The target is the YlxR domain-containing protein from Corynebacterium.

Target sequence: MSQGQRLRTCIATRQKHPDTELLRVVADKGDPSGRRVVPDPSRRLPGRGAWIRPDLEAVELAERTRAFRRALRMSTDVDTGHVREYLAARQQVQSAGNSPCDPELKRKTEH

Starting nanobody binder, numbered sequentially along the chain: QVQLQQSGGGLVQAGGSLRLSCAASGRTSSIKRAGWFRQAPGKEREFVGGIRWSDGSTTYADSVRGRFTISRDDAKATVYLQMNSLKPEDTAVYYCATSPLDISYYYEDYYFIWGQGTQVTVSS

All structures and effects described here are computed predictions, not measurements, and may not reflect real binding.

## Mutant 1: E108Q

E108Q is predicted to leave the binder about as potent at binding the target as its parent, the starting design. E108, in the binder's CDR3 loop, only grazes target R44, and the neutral glutamine makes no lasting contact, so the charge seems to matter little. Binder framework residue W114 gains a contact with target C101. The mutation is not kept.

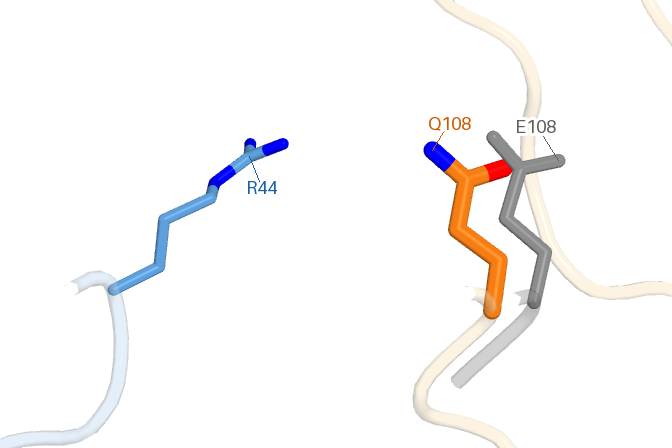
E108Q near target R44, with the old side chain in gray, the new one in orange and target residues in blue. Only one of the repeated predictions is pictured each time, with dashes for its possible hydrogen bonds; some don't hold up in repeat predictions, and the text doesn't count them.

## Mutant 2: D102L

Predicted affinity for the D102L mutant goes up. The CDR3 aspartate hardly reaches target H82. With leucine, the binder shifts and the backbone at 102 hydrogen-bonds to E85 on the target helix. Since this bond uses the main chain, the benefit may come from loop placement more than from leucine's hydrophobicity. This mutant becomes the parent.

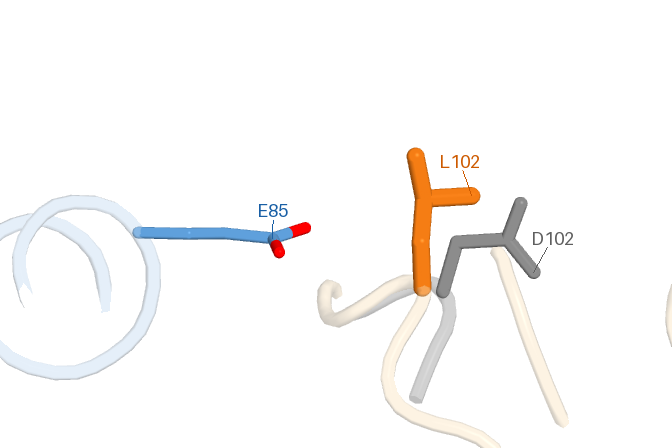
D102L beside target E85.

## Mutant 3: P100T

In the model, P100T sharply lowers affinity. The parent's CDR3 proline rests against A89 on the target helix, while the mutant cannot be placed reliably on the target. Proline restricts the backbone, so threonine may loosen the loop as well as alter that contact. The parent stays.

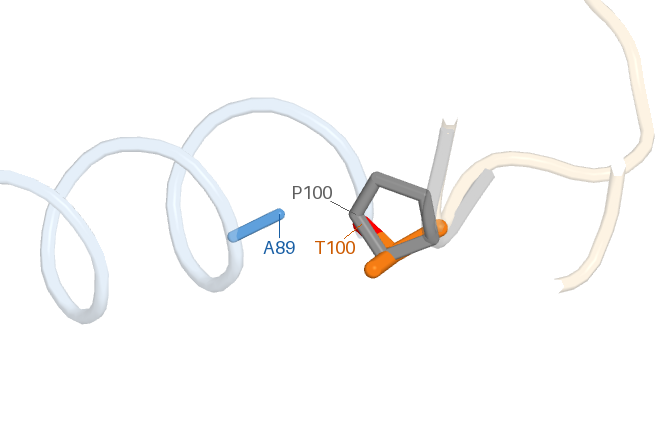
P100T and target A89, with the mutant overlaid on the parent's pose.

## Mutant 4: D109Y

With D109Y, the binder's predicted affinity falls. D109 in CDR3 lies against target P41 and hydrogen-bonds to the backbone and side chain of target S42. The mutant has no dependable binding mode. A short carboxylate suits this loop's hydrogen-bond donors, and removing it with nothing to take over its role probably explains the loss. The mutation is dropped.

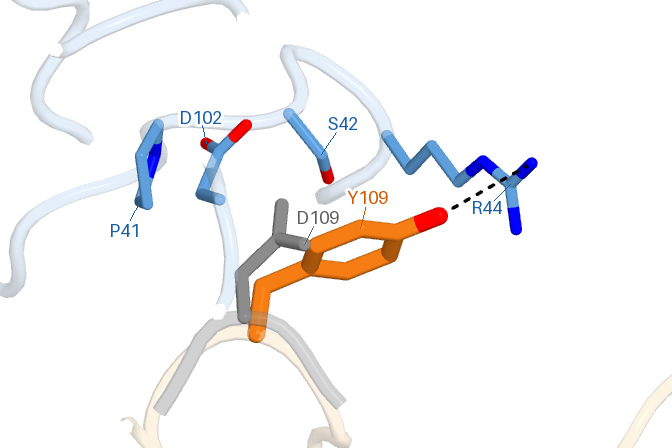
D109Y among target residues P41, S42, R44 and D102.

## Mutant 5: P100K and Y107D

The expected consequence of P100K with Y107D is greatly weakened binding. In the parent, P100 touches target A89 and CDR3 residue Y107 leans on target L45. The mutant puts charges at both nonpolar contacts, and its position on the target is uncertain. Losing the proline was costly before, so this result says little about Y107D itself. Neither is kept.

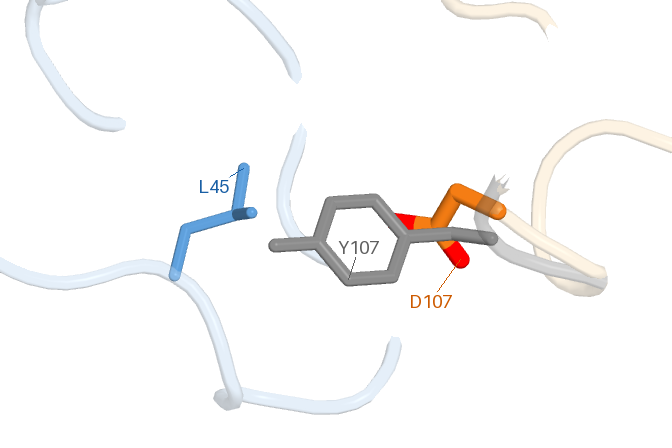
Y107D and target L45, superimposed on the parent's pose.

## Mutant 6: L102P and D109I

L102P with D109I may render the binder far less potent at binding the target, and the model finds no convincing arrangement. Proline lacks an amide hydrogen and could disrupt the backbone bond from binder 102 to target E85. Isoleucine cannot reproduce D109's hydrogen bonds to target S42. Either could be responsible, and the parent is unchanged.

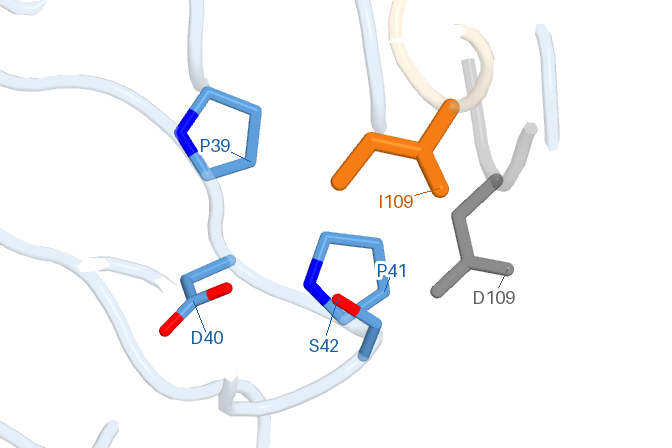
D109I beside target P39, D40, P41 and S42.

## Mutant 7: P100K and D109Y

Predicted affinity for the P100K, D109Y mutant goes down steeply, with no reliable complex. The binder gives up both the proline against target A89 and the aspartate that holds target S42. Substitution at each position has already been unfavorable alone, and combining these two brings no rescue. Both are discarded.

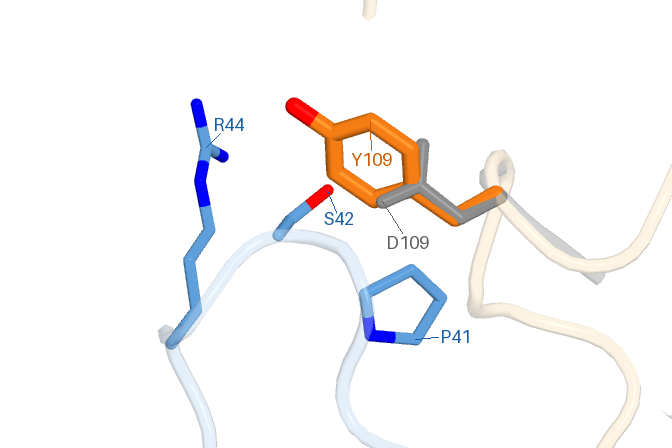
D109Y with target P41, S42 and R44, overlaid on the parent's pose.

## Mutant 8: Y110W and F112P

Together, Y110W and F112P greatly lower modelled affinity and leave the binding mode unresolved. In the parent's CDR3, Y110 sits against target P39 and hydrogen-bonds to its backbone, while F112 covers Y86, A89, R90 and V93 on the target helix. Tryptophan lacks the tyrosine hydroxyl, and proline is probably too small to replace the phenyl ring. Their effects cannot be separated, and neither is retained.

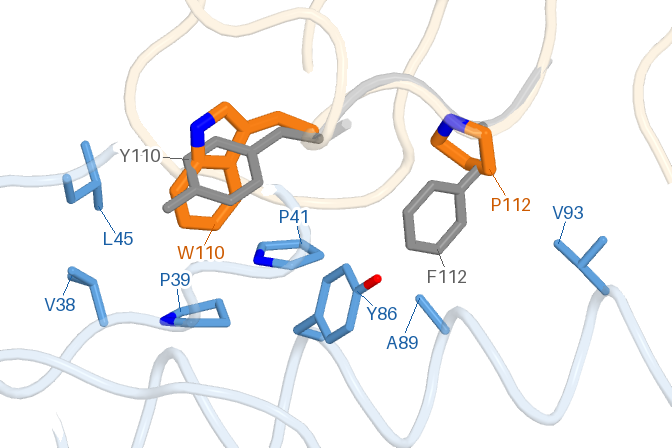
Y110W and F112P on the parent's pose, with target residues including P39, Y86, A89 and V93.

## Mutant 9: L101E and I103T

With L101E and I103T, computed affinity falls a long way. In the parent's CDR3, L101 nestles against target E85 and Y86, and I103 against target P39 and H82. The mutant has no trustworthy placement. Glutamate would trade a hydrophobic contact for a negative charge beside target E85, a plausible cause, although this pair does not isolate it. The parent stays.

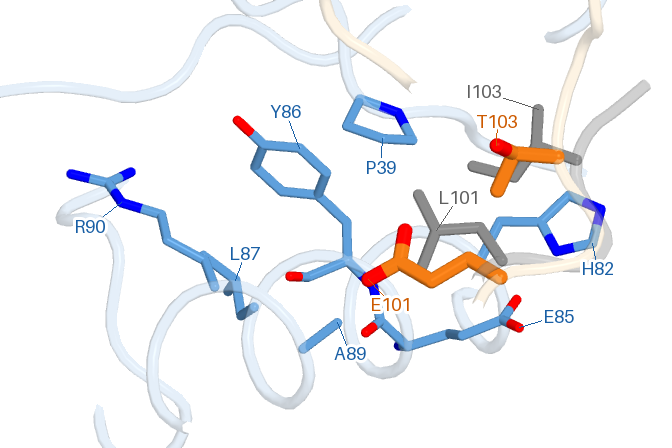
L101E and I103T overlaid on the parent's pose, near target P39, H82, E85 and Y86.

## Mutant 10: Y107L and F112W

The predicted consequence of Y107L with F112W is much weaker binding, without a well-defined complex. Leucine shrinks the binder side chain that meets target L45, while tryptophan enlarges the one lying on target Y86, A89, R90 and V93. Both are hydrophobic, which suggests that shape matters at one or both sites. Neither is carried forward.

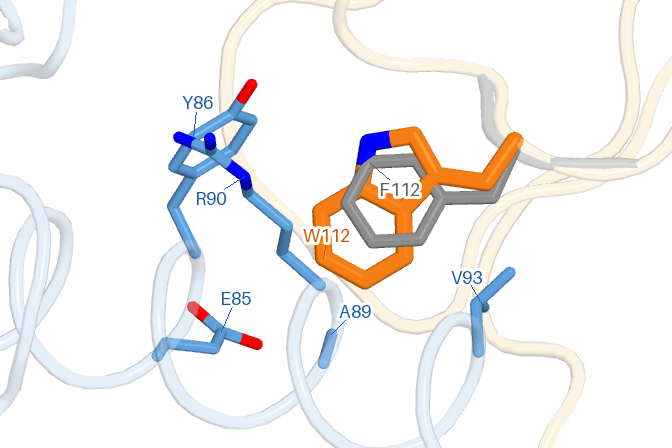
F112W superimposed on the parent's pose, with target E85, Y86, A89, R90 and V93.

## Mutant 11: Y105F and Y110K

Y105F with Y110K is expected to make the binder much less potent at binding the target. In the parent, CDR3 residue Y105 hydrogen-bonds to target D28, which a phenylalanine side chain cannot do. Lysine at 110 removes the ring against target P39 and the hydroxyl that can bond to its backbone. The mutant does not dock reliably, and either loss could explain that. Both tyrosines stay.

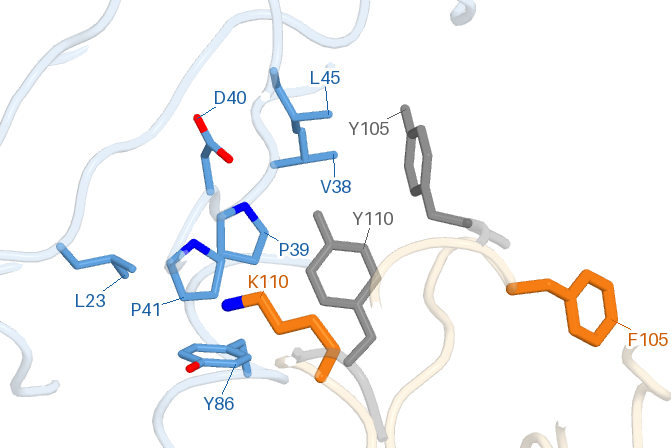
Y110K and Y105F on the parent's pose, with target residues including V38, P39 and L45.

## Mutant 12: L102D and I103T

Predicted affinity for the L102D, I103T mutant goes up. The binder shifts, and its backbone at 102 now bonds to target H82 instead of E85. T103 contacts target V38 and H82, where isoleucine met P39 and H82. Binder L101 also reaches target H82, and binder S104 hydrogen-bonds to target D28 through its backbone and side chain.

Because L102D restores the original residue, this mutant is simply the starting design with I103T. Threonine is therefore favored in that background, perhaps because its smaller size lets the loop settle differently. This is the new parent.

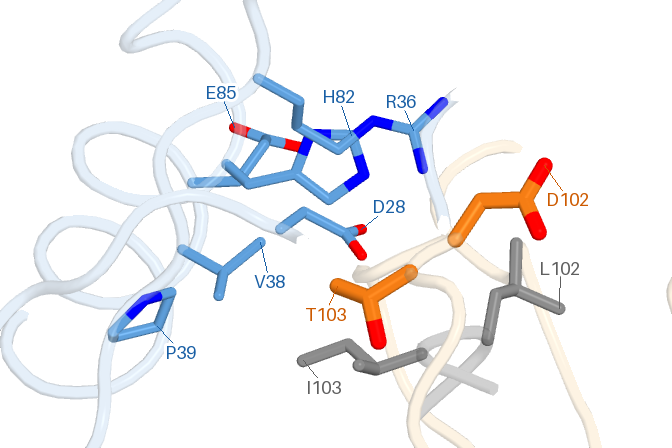
I103T and L102D with target residues including D28, V38, H82 and E85.

## Mutant 13: D109I

On its own, D109I lowers predicted affinity drastically and leaves no credible binding mode. The parent's D109 still touches target P41 and hydrogen-bonds to target S42. Isoleucine could offer nonpolar contact to the proline but no side-chain hydrogen bond, which supports the idea that this target loop needs a polar partner. The mutation is dropped.

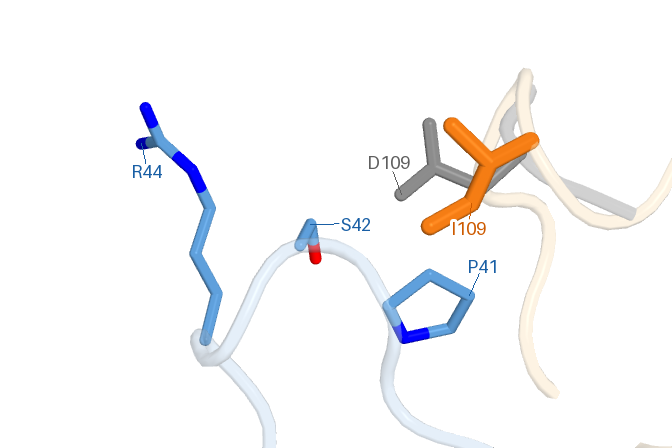
D109I near target P41, S42 and R44.

## Mutant 14: P100V and T103Y

With P100V and T103Y, expected affinity falls sharply, and the binder's placement becomes uncertain. P100 only brushes target E85 and A89 in this parent, so any cost of replacing it may lie in loop shape. Tyrosine could also crowd the space T103 occupies by target V38 and H82. Neither mutation is isolated here, and neither is kept.

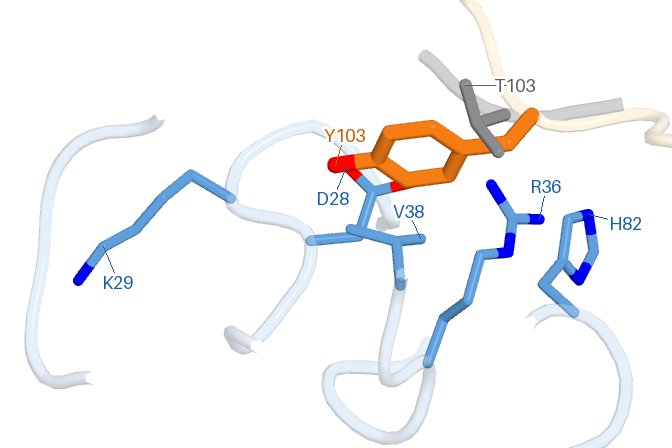
T103Y overlaid on the parent's pose, among target D28, K29, R36, V38 and H82.

## Mutant 15: L101S and Y107R

The modelled consequence of L101S with Y107R is severely weakened binding, with no dependable complex. Serine removes most of the binder side chain lying against target H82, E85 and Y86. Arginine replaces a ring that contacts target R44 and L45, potentially putting two positive charges together. Lost packing, repulsion or both could be at work. The parent stays.

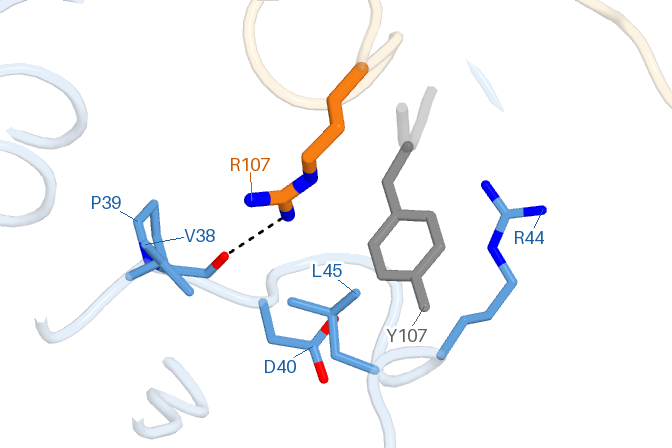
Y107R with target residues including D40, R44 and L45.

## Mutant 16: Y107D and D109Y

Y107D with D109Y is predicted to render the binder far more potent at binding the target. D107 leaves the tyrosine's site on target R44 and L45 and takes over D109's role, lying against target P41 and S42 and hydrogen-bonding to the serine's backbone and side chain. It does so despite the nearby negative charge of target D40. Y109 contacts target P41 and H111.

Elsewhere, binder Y110 adds contact with target P41, and Y105 regains its bond to target D28. Binder S104 loses its bonds to that aspartate, and T103 leaves target V38.

D109Y alone was unfavorable in an earlier parent, so the two mutations probably cooperate: the relocated aspartate satisfies target S42 and frees position 109 for an aromatic ring. Both are carried into the new parent.

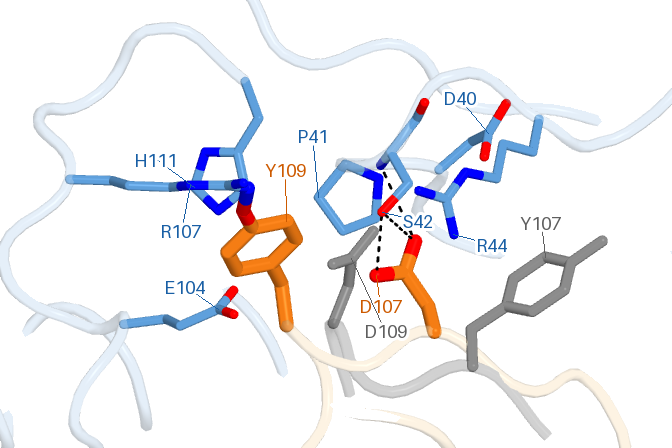
Y107D and D109Y with target residues including D40, P41, S42 and H111.

## Mutant 17: E108N and Y110R

Predicted affinity for the E108N, Y110R mutant goes down markedly, and no reliable placement emerges. Binder E108 has no persistent target contact, and glutamine was tolerated there earlier. Suspicion therefore falls on the loss of Y110, whose ring meets target P39 and P41 and which hydrogen-bonds to the P39 backbone, though the pair does not prove it. Neither is kept.

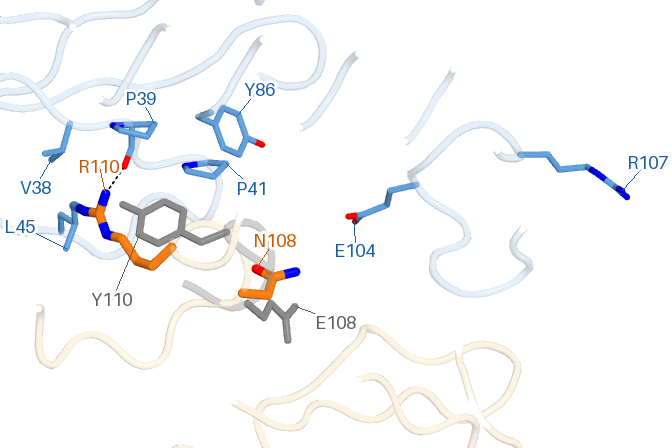
Y110R and E108N with target residues including P39, P41 and Y86.

## Mutant 18: D107F and Y109E

Together, D107F and Y109E lower computed affinity. They restore the earlier order, with a ring at 107 and an acid at 109, and the binder shifts. F107 contacts target R44 and L45. E109 touches target P41, hydrogen-bonds to S42 and forms a salt bridge with R44.

However, the bond to the target S42 backbone and the contact with target H111 disappear. Binder Y105 also loses its packing against target D28 and V38 and its bond to the K29 backbone. The salt bridge apparently does not offset these losses, and the parent stays.

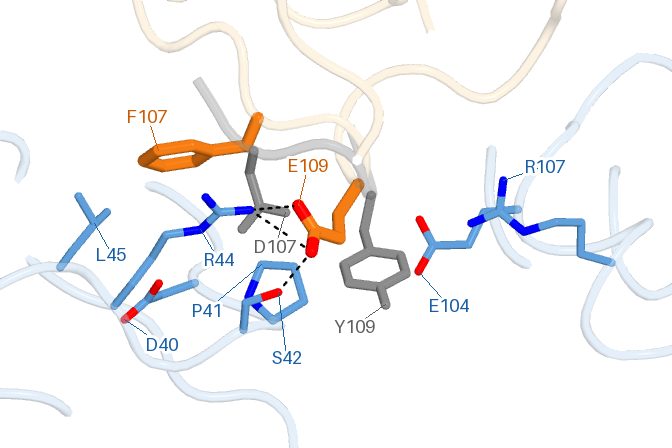
Y109E and D107F with target residues including P41, S42, R44 and L45.

## The resulting binder

The best design is mutant 16, which carries I103T, Y107D and D109Y. It has a confidently modelled interface and is predicted to bind far better than the starting design.

Final sequence: QVQLQQSGGGLVQAGGSLRLSCAASGRTSSIKRAGWFRQAPGKEREFVGGIRWSDGSTTYADSVRGRFTISRDDAKATVYLQMNSLKPEDTAVYYCATSPLDTSYYDEYYYFIWGQGTQVTVSS

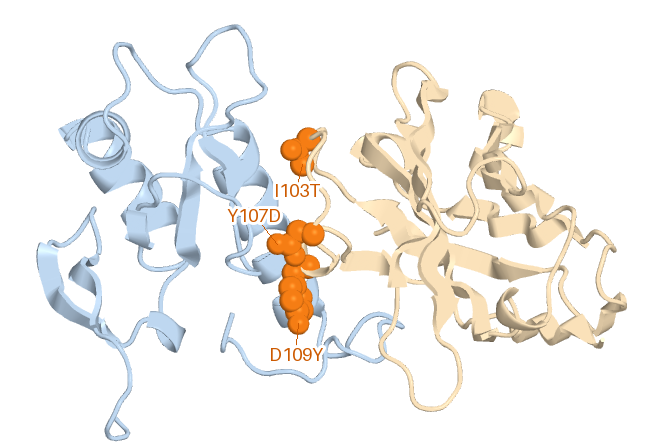
The final complex, with the target in pale blue, the binder in pale orange and side chains that differ from the start as orange spheres.

## What the target wants

The predictions favor a CDR3 that spans the target's helix and the region from D28 to L45. On the helix side, they favor hydrophobic L101 against target H82, E85 and Y86, a small threonine at 103 beside target H82, and F112 over target Y86, A89, R90 and V93. Binder P100 appears to support this arrangement, and framework W114 adds a contact with target C101.

On the other side, they favor tyrosines that both pack and hydrogen-bond: Y105 at target D28, K29, V38 and L45, and Y110 at target P39 and P41. Target S42 is best served by an aspartate that bonds to its backbone and side chain, preferably at binder 107 with tyrosine at 109.

The predictions argue against leaving target S42 without an acidic partner, replacing binder P100, or reversing the final order of acid and ring. Changes at binder 101, 105, 110 and 112 also look risky, although all were tested only alongside another mutation.